# Side-chain swaps in a minibinder against an anti-sigma factor antagonist

The binder covered a largely helical surface of an anti-sigma factor antagonist from Streptosporangiaceae, where nonpolar side chains lay among serines and charged residues. All structures and binding outcomes here were computed, not measured.

Target sequence: MDEFTVDLDRHGDIVVIRLHGELDLRTAPTLRDCLAVALSQLDAPIVVVDASRLTFCDSSGVSVLLSGYGLAKAAGGHLALSCVGGRLTRVLEVTGLISHFQIFPTTHEALAELR

Starting binder, 65 residues: RLPTFKELKKRFYEELKKEPEDGGDFADFFGLDPDDESIKDLDEEEFEKWFKENFPEFAKVFEEQ

The two are predicted to dock like this:
Amino acid sequence: MDEFTVDLDRHGDIVVIRLHGELDLRTAPTLRDCLAVALSQLDAPIVVVDASRLTFCDSSGVSVLLSGYGLAKAAGGHLALSCVGGRLTRVLEVTGLISHFQIFPTTHEALAELR
Amino acid sequence: RLPTFKELKKRFYEELKKEPEDGGDFADFFGLDPDDESIKDLDEEEFEKWFKENFPEFAKVFEEQ
Repeated sequence: MDEFTVDLDRHGDIVVIRLHGELDLRTAPTLRDCLAVALSQLDAPIVVVDASRLTFCDSSGVSVLLSGYGLAKAAGGHLALSCVGGRLTRVLEVTGLISHFQIFPTTHEALAELR
Repeated sequence: RLPTFKELKKRFYEELKKEPEDGGDFADFFGLDPDDESIKDLDEEEFEKWFKENFPEFAKVFEEQ
């Protein structure tokens, strides 16, 4: 079974979090801890969550992303998503959360816009 | 723009009726039993309460609009 991993990388004032594997109830705590670290590094933190290697995501995973978004906004920062797959896009569209998150096709575009 | 709970309930029921194409579907994303008929009978107020109890982080977003 492939391990769920989270890769944290800093691009100037922006932290990129890259997800690998399956984000669900079992693995959500790992992402929650990583988001806490990323959001604590700077005043008004900006985080981009890169989902290019995310192979599965359920409501537990999105709940952690929503919590992270709220924490980022409370700190005067922002949380954006990049490389969101088609299944997750459809769920976000149905729930209307597609307009809640700022979503970029690529991390490169996210970094260019958010600098 | 975020849907109202009335609109969200309608979307939920419409998605729950669809046949999955690839084995994954809307019910699986939310961890719902597709055979649980009690969700289908909820009125708007009951749906809102149920949604808030089961998916509080999602519901929190809708309350802030």

Each trial altered the reference, meaning the best binder so far, and was compared with it.

## 1. Phe26Leu, Phe30Ile and Phe55Tyr

In binder helix 2, Phe26 touched target Val94, and Phe30 met target Ser59, Val91 and Thr95. The binder's loop residue Phe55 also touched that serine. The predicted result was far weaker binding. No reliable pose emerged; shrinking both helix residues may have hollowed the interface, but no swap was isolated.

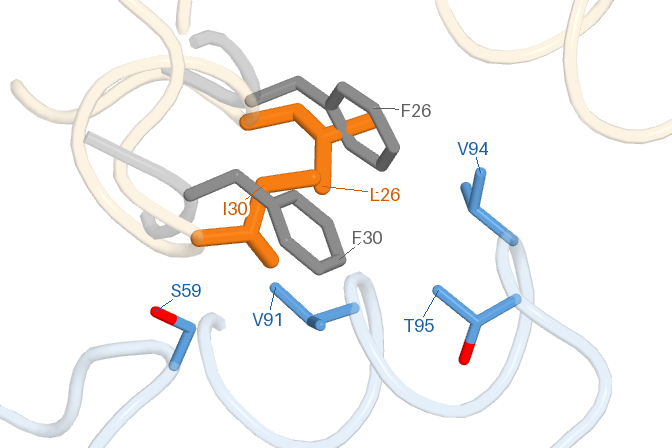
Phe30Ile and Phe26Leu near target Ser59, Val91, Val94 and Thr95, with old side chains gray, new ones orange and target residues blue. These views use one predicted model apiece and draw its polar contacts as dashes; the description keeps to bonds found in a majority of the models.

## 2. Leu2Phe, Pro3Val and Phe30Tyr

In the binder's opening loop, Leu2 touched target Leu97 and Pro3 touched target Thr95, as did Phe30. Severe impairment of predicted binding followed. The variant could not be placed with confidence, leaving the cause unresolved.

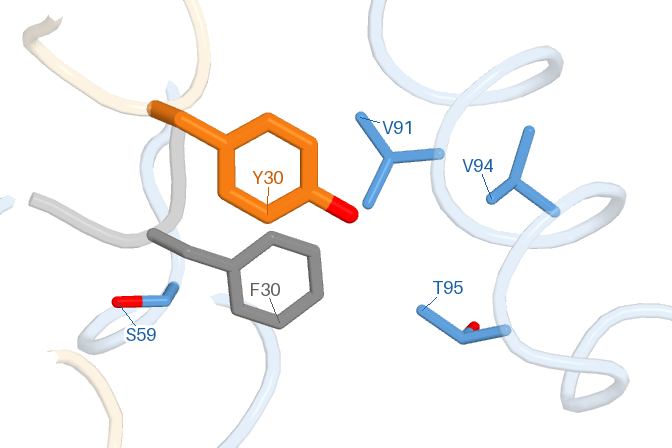
Phe30Tyr with target Ser59, Val91, Val94 and Thr95.

## 3. Leu2Ile

Leu2 rested against target Leu97. Swapping in isoleucine left an about equally good predicted binder, and the reference stood. Ile2 only grazed target Gly96, Ser99 and His100, suggesting that the original contact was dispensable.

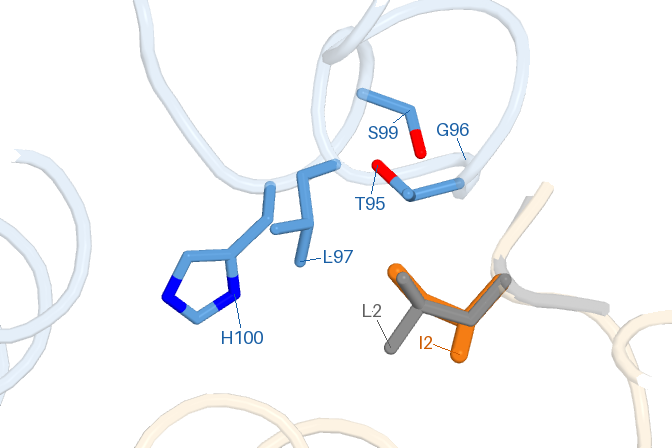
Leu2Ile with target Thr95, Gly96, Leu97, Ser99 and His100.

## 4. Asp25Thr, Phe29Lys and Phe58Asn

Asp25, in helix 2, brushed target Arg87. Phe29 lay against target Cys57, Asp58, Ser59, Val62, Leu88 and Val91, while Phe58, in helix 4, covered target Ser59, Val62, Ser63, Leu66 and Leu97. The variant was predicted to engage far less strongly. It had no dependable pose, plausibly because polar groups replaced rings on largely nonpolar surface.

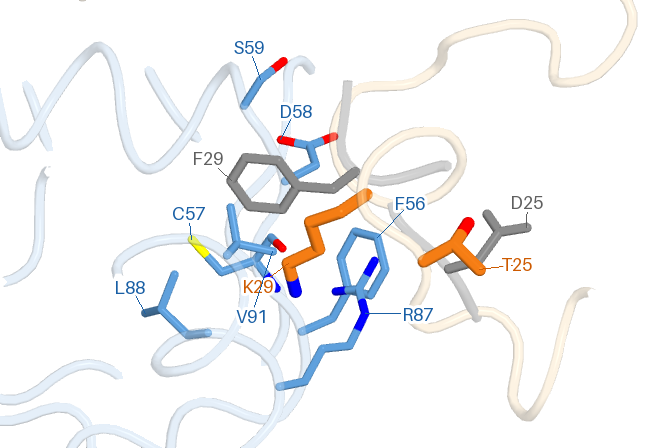
Phe29Lys and Asp25Thr laid onto the earlier pose, near target Cys57, Asp58, Ser59, Arg87 and Val91.

## 5. Asp22Asn

Asp22, in a binder loop, made no lasting target contact. The variant was probably a better binder, by prediction, and became the reference. Asn22 also stayed clear of the target, so its contacts did not explain the gain. Removing a negative charge may have acted indirectly.

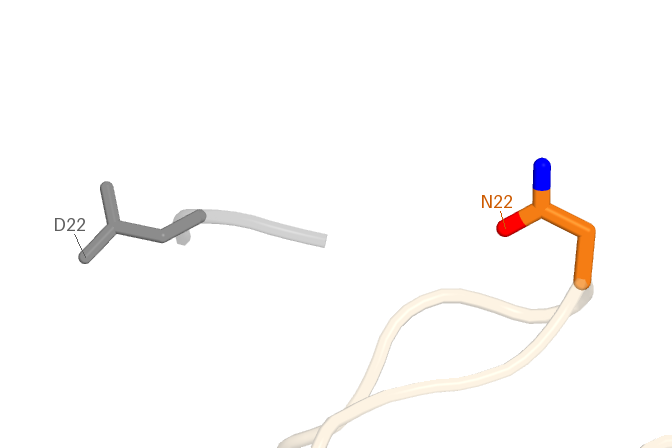
Asp22Asn, with the old binder laid onto the new pose and no target residue close enough to draw.

## 6. Phe58His

Phe58 spanned the target helix from Ser59 to Leu66 and reached Leu97. The calculation suggested essentially unchanged binding, and the swap was not kept. His58 lost target Leu97 but hydrogen-bonded to target Ser63 and the Ser59 backbone, perhaps offsetting the reduced nonpolar contact.

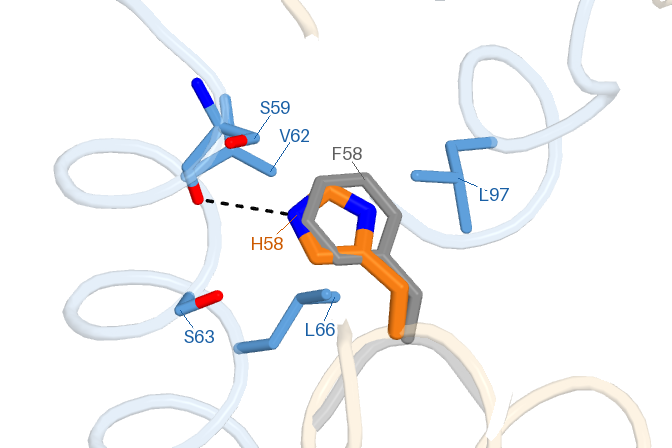
Phe58His with target Ser59, Val62, Ser63, Leu66 and Leu97.

## 7. Lys18Trp, Asp25Trp and Phe58Ser

Lys18, in helix 1, sat near the like-charged target Arg90. Asp25 now formed a salt bridge with target Arg87, and Phe58 covered the patch around target Val62. Predicted binding deteriorated sharply. No credible pose was found; losing the salt bridge or the ring may have outweighed any relief of repulsion.

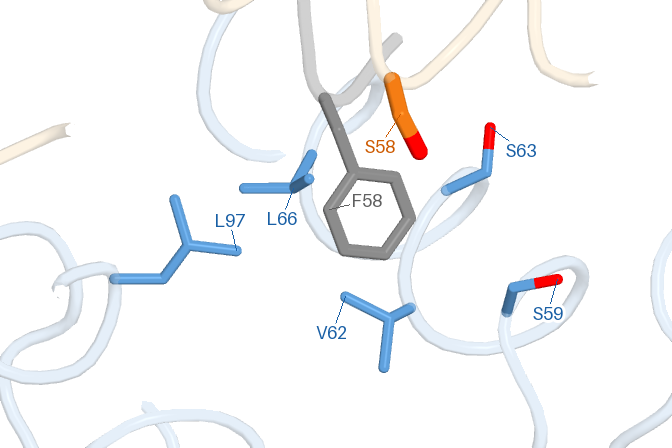
Phe58Ser with target Ser59, Val62, Ser63, Leu66 and Leu97.

## 8. Leu2Phe, Pro3Lys and Leu8Val

Leu2 touched target Leu97, while Pro3 and helix 1 residue Leu8 touched target Thr95. A large impairment of binding was predicted. Phe2 shifted to target Val94, Lys3 and Val8 made no persistent contact, and binder Arg11 lost its hydrogen bond to the Val94 backbone. Together, the swaps apparently loosened this edge of the interface.

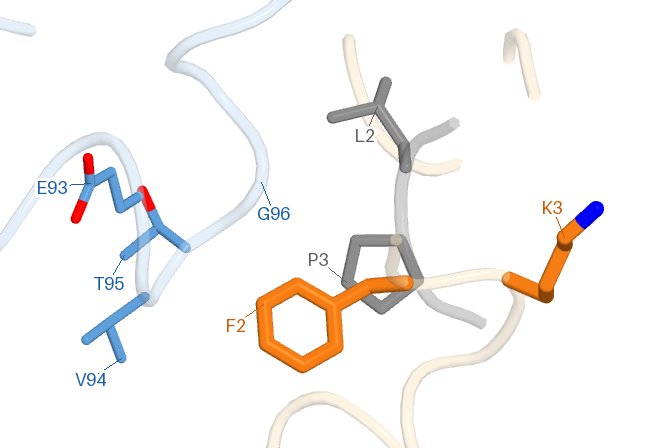
Leu2Phe and Pro3Lys near target Glu93, Val94, Thr95 and Gly96, with the old binder laid onto the new pose.

## 9. Phe26Val, Phe29Thr and Val61Leu

Phe26 touched target Val94, Phe29 sat between target Cys57 and Val91, and Val61, in helix 4, met target Leu66 and His100. These swaps left a much weaker predicted binder. Its placement was uncertain; small β-branched residues, which also suit helices poorly, probably could not replace the rings.

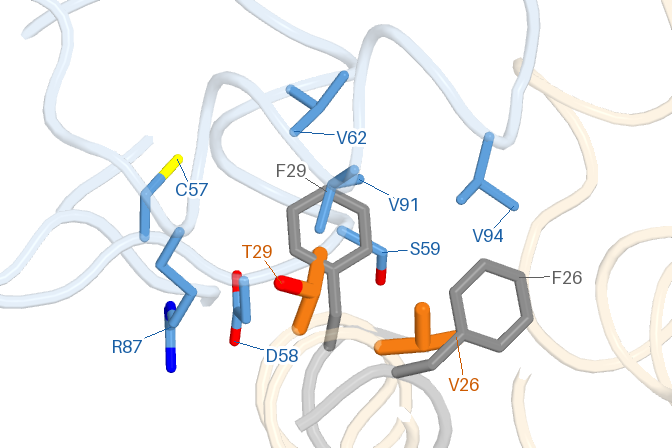
Phe29Thr and Phe26Val near target Cys57, Ser59, Val62, Val91 and Val94.

## 10. Phe58Trp

Phe58 lay across target Ser59, Val62, Ser63, Leu66 and Leu97. The variant engaged about as strongly as the reference in the model and was not adopted. Trp58 kept those partners, reached target Thr95 and hydrogen-bonded as histidine had. Binder Phe30 lost its Thr95 contact and binder Asp25 its packing with target Arg87, possibly cancelling the gains.

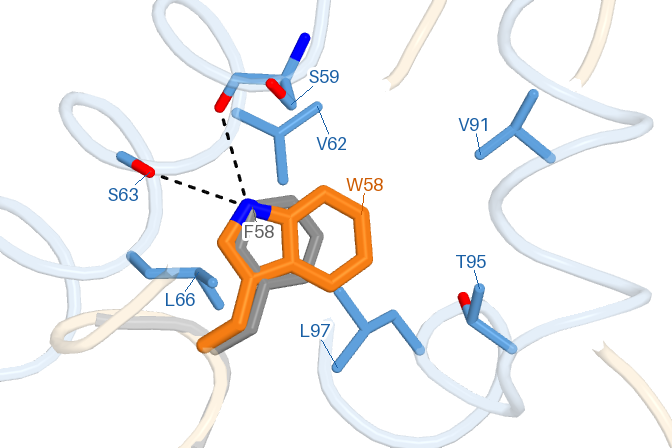
Phe58Trp with target Ser59, Val62, Ser63, Leu66, Val91, Thr95 and Leu97.

## 11. Phe62Tyr

Phe62, in helix 4, touched target Thr95 and Leu97. Tyrosine made a likely better binder, as modelled, and was carried forward. Tyr62 stayed against Thr95 and hydrogen-bonded to its backbone. The added hydroxyl presumably helped by finding a polar partner within the ring's reach.

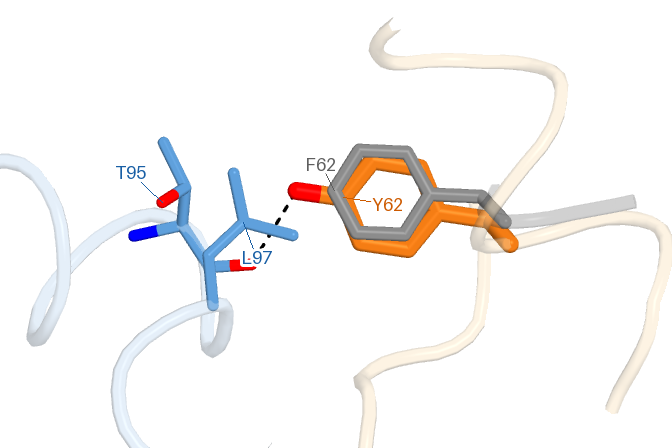
Phe62Tyr with target Thr95 and Leu97.

## 12. Leu2Gln, Arg11Leu and Val61Lys

Leu2 touched target Leu97, and Val61 met target Leu66, Leu97 and His100. Arg11, in helix 1, lay against target Val94 and hydrogen-bonded to its backbone. The computation suggested far poorer binding. No trustworthy pose resulted; the lost hydrogen bond and a charge beside the target leucines were both plausible causes.

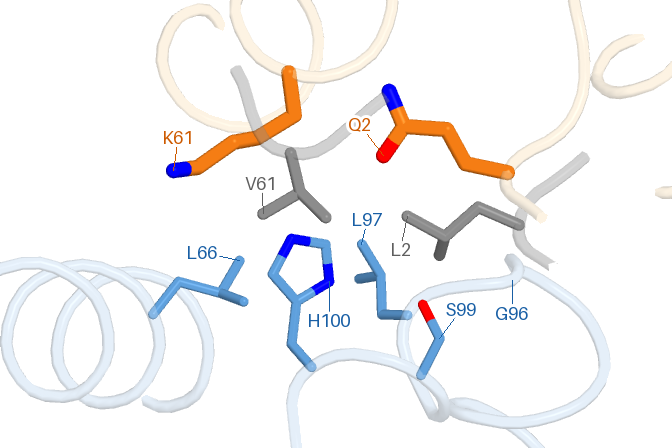
Val61Lys and Leu2Gln with target Leu66, Gly96, Leu97, Ser99 and His100.

## 13. Phe30Val

Phe30 contacted target Ser59, Val91 and Thr95. Modelled binding fell steeply. Val30 only skimmed Ser59, so valine appeared too short to bridge these target residues, despite being nonpolar.

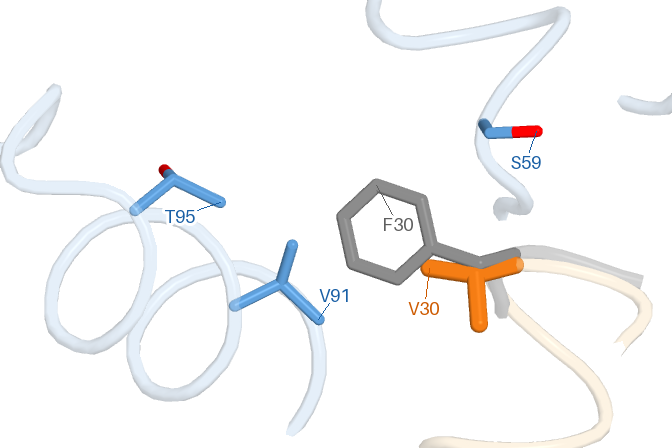
Phe30Val with target Ser59, Val91 and Thr95.

## 14. Leu2Ile, Glu15Val and Phe29Tyr

Leu2 touched target Leu97. Glu15, in helix 1, touched target Val94 and formed a salt bridge with target Arg90. Phe29 met target Cys57, Asp58, Ser59, Val62 and Val91. What followed was a major predicted impairment.

Ile2 moved to target His100, and Val15 lost contact. Tyr29 hydrogen-bonded to Arg90 but gave up Cys57, Asp58 and Val62. Either the displaced ring or the broken salt bridge could have contributed.

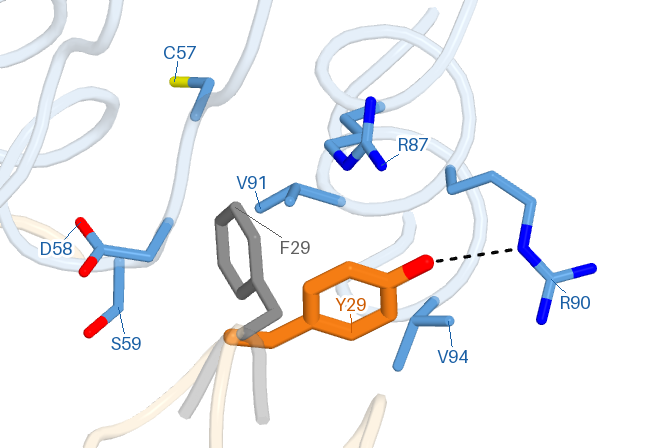
Phe29Tyr near target Cys57, Asp58, Ser59, Arg90 and Val91.

## 15. Phe29Tyr

Phe29 sat among target Cys57, Asp58, Val62 and Val91, with its backbone hydrogen-bonded to target Ser59. Tyrosine alone left a far weaker predicted binder. Tyr29 retained every contact, so the contacts did not account for the drop. This site may have had little tolerance for an extra hydroxyl.

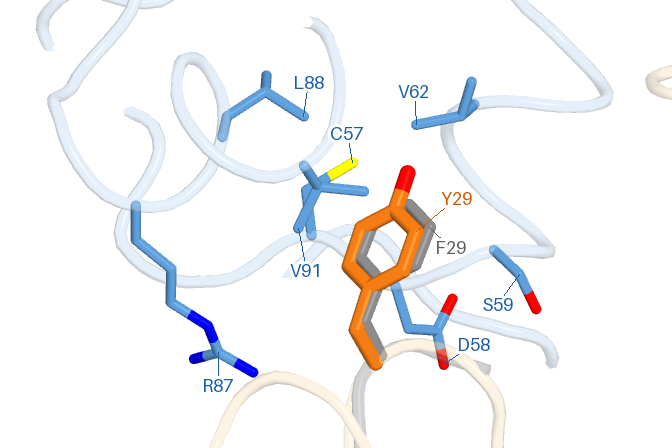
Phe29Tyr with target Cys57, Asp58, Ser59, Val62, Arg87, Leu88 and Val91.

## 16. Arg11Met

Arg11 touched target Val94 and hydrogen-bonded to its backbone. The variant was expected to engage less strongly than the reference. Met11 preserved the packing but not the bond, and binder Phe30 lost target Val91. The arginine's polar tip therefore seemed to matter.

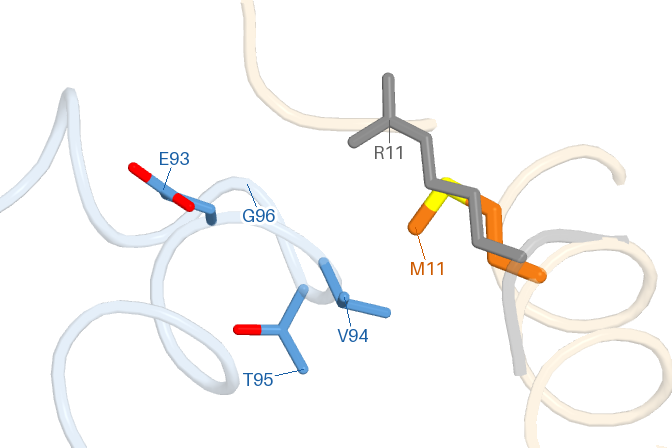
Arg11Met with target Glu93, Val94, Thr95 and Gly96.

## 17. Tyr62Thr

Tyr62 rested on target Thr95 and hydrogen-bonded to its backbone. Threonine gave a probably worse binder in the prediction. Thr62 made no stable contact, and binder Leu8 and Phe30 also lost Thr95. A hydroxyl was apparently of little use without the ring's reach.

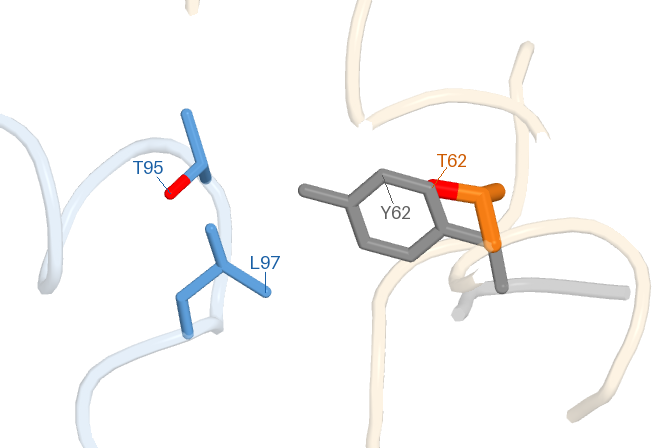
Tyr62Thr with target Thr95 and Leu97.

## 18. Arg1Ser, Leu2Ile and Phe58His

Arg1 grazed target Ser99, Leu2 touched target Leu97, and Phe58 covered the target from Ser59 to Leu66, along with Leu97. The model suggested better binding, and all three swaps entered the reference.

The Ser1 backbone hydrogen-bonded to Ser99, Ile2 settled against target Ser99 and His100, and His58 bonded to target Ser63 and the Ser59 backbone. Leu2Ile and Phe58His had each been neutral on earlier references, and Arg1Ser was never tested alone, so the gain could not be assigned to one swap.

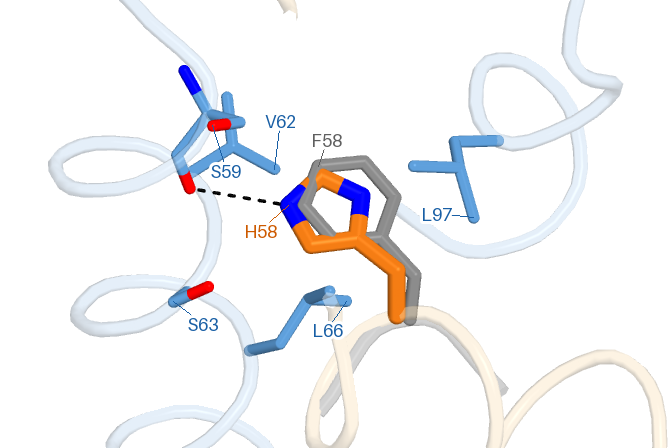
Phe58His with target Ser59, Val62, Ser63, Leu66 and Leu97.

## 19. Phe55Tyr

Phe55 touched target Ser59 from a binder loop. Predicted binding held steady, and the reference was retained. Tyr55 made the same contact, its hydroxyl apparently adding nothing.

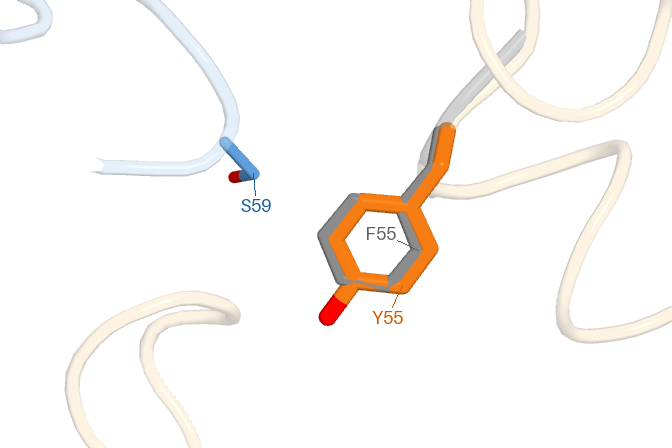
Phe55Tyr with target Ser59.

## The final binder and the target's preferences

The best design came from trial 18 and carried Arg1Ser, Leu2Ile, Asp22Asn, Phe58His and Phe62Tyr. Its interface was confidently modelled, and it was predicted to bind far better than the starting design.

Final sequence: SIPTFKELKKRFYEELKKEPENGGDFADFFGLDPDDESIKDLDEEEFEKWFKENFPEHAKVYEEQ

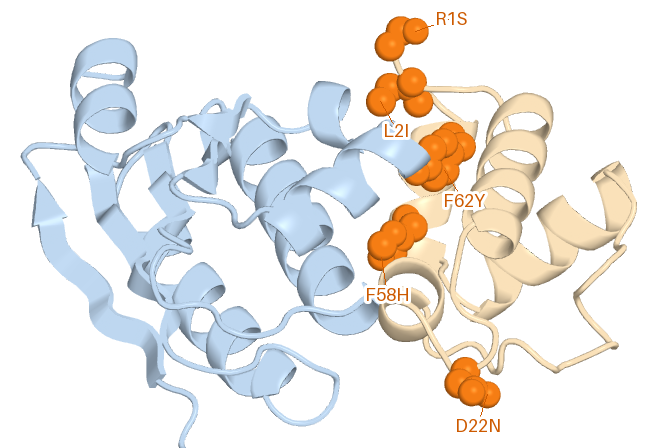
The final complex, with the target pale blue, the binder pale orange and side chains that differ from the start as orange spheres.

The predictions favored phenylalanine at binder positions 29 and 30, against the target surface formed by Ser59, Val62, Val91 and Thr95. They also favored long side chains able to hydrogen-bond to the target backbone: binder Arg11 to Val94, and binder Tyr62 to Thr95. Binder position 58 accepted phenylalanine, histidine or tryptophan over target Ser59 to Leu66. Positions 2 and 55 tolerated conservative swaps, and asparagine was preferred to aspartate at position 22, away from the target.

Binder Phe26, Val61 and the salt bridges from Glu15 and Asp25 to target Arg90 and Arg87 looked worth keeping, although they were changed only in combinations. The clearest swaps to avoid, according to the predictions, were those that added a hydroxyl at binder position 29, shortened the side chain at 30 or 62, or removed the hydrogen-bond donor at 11.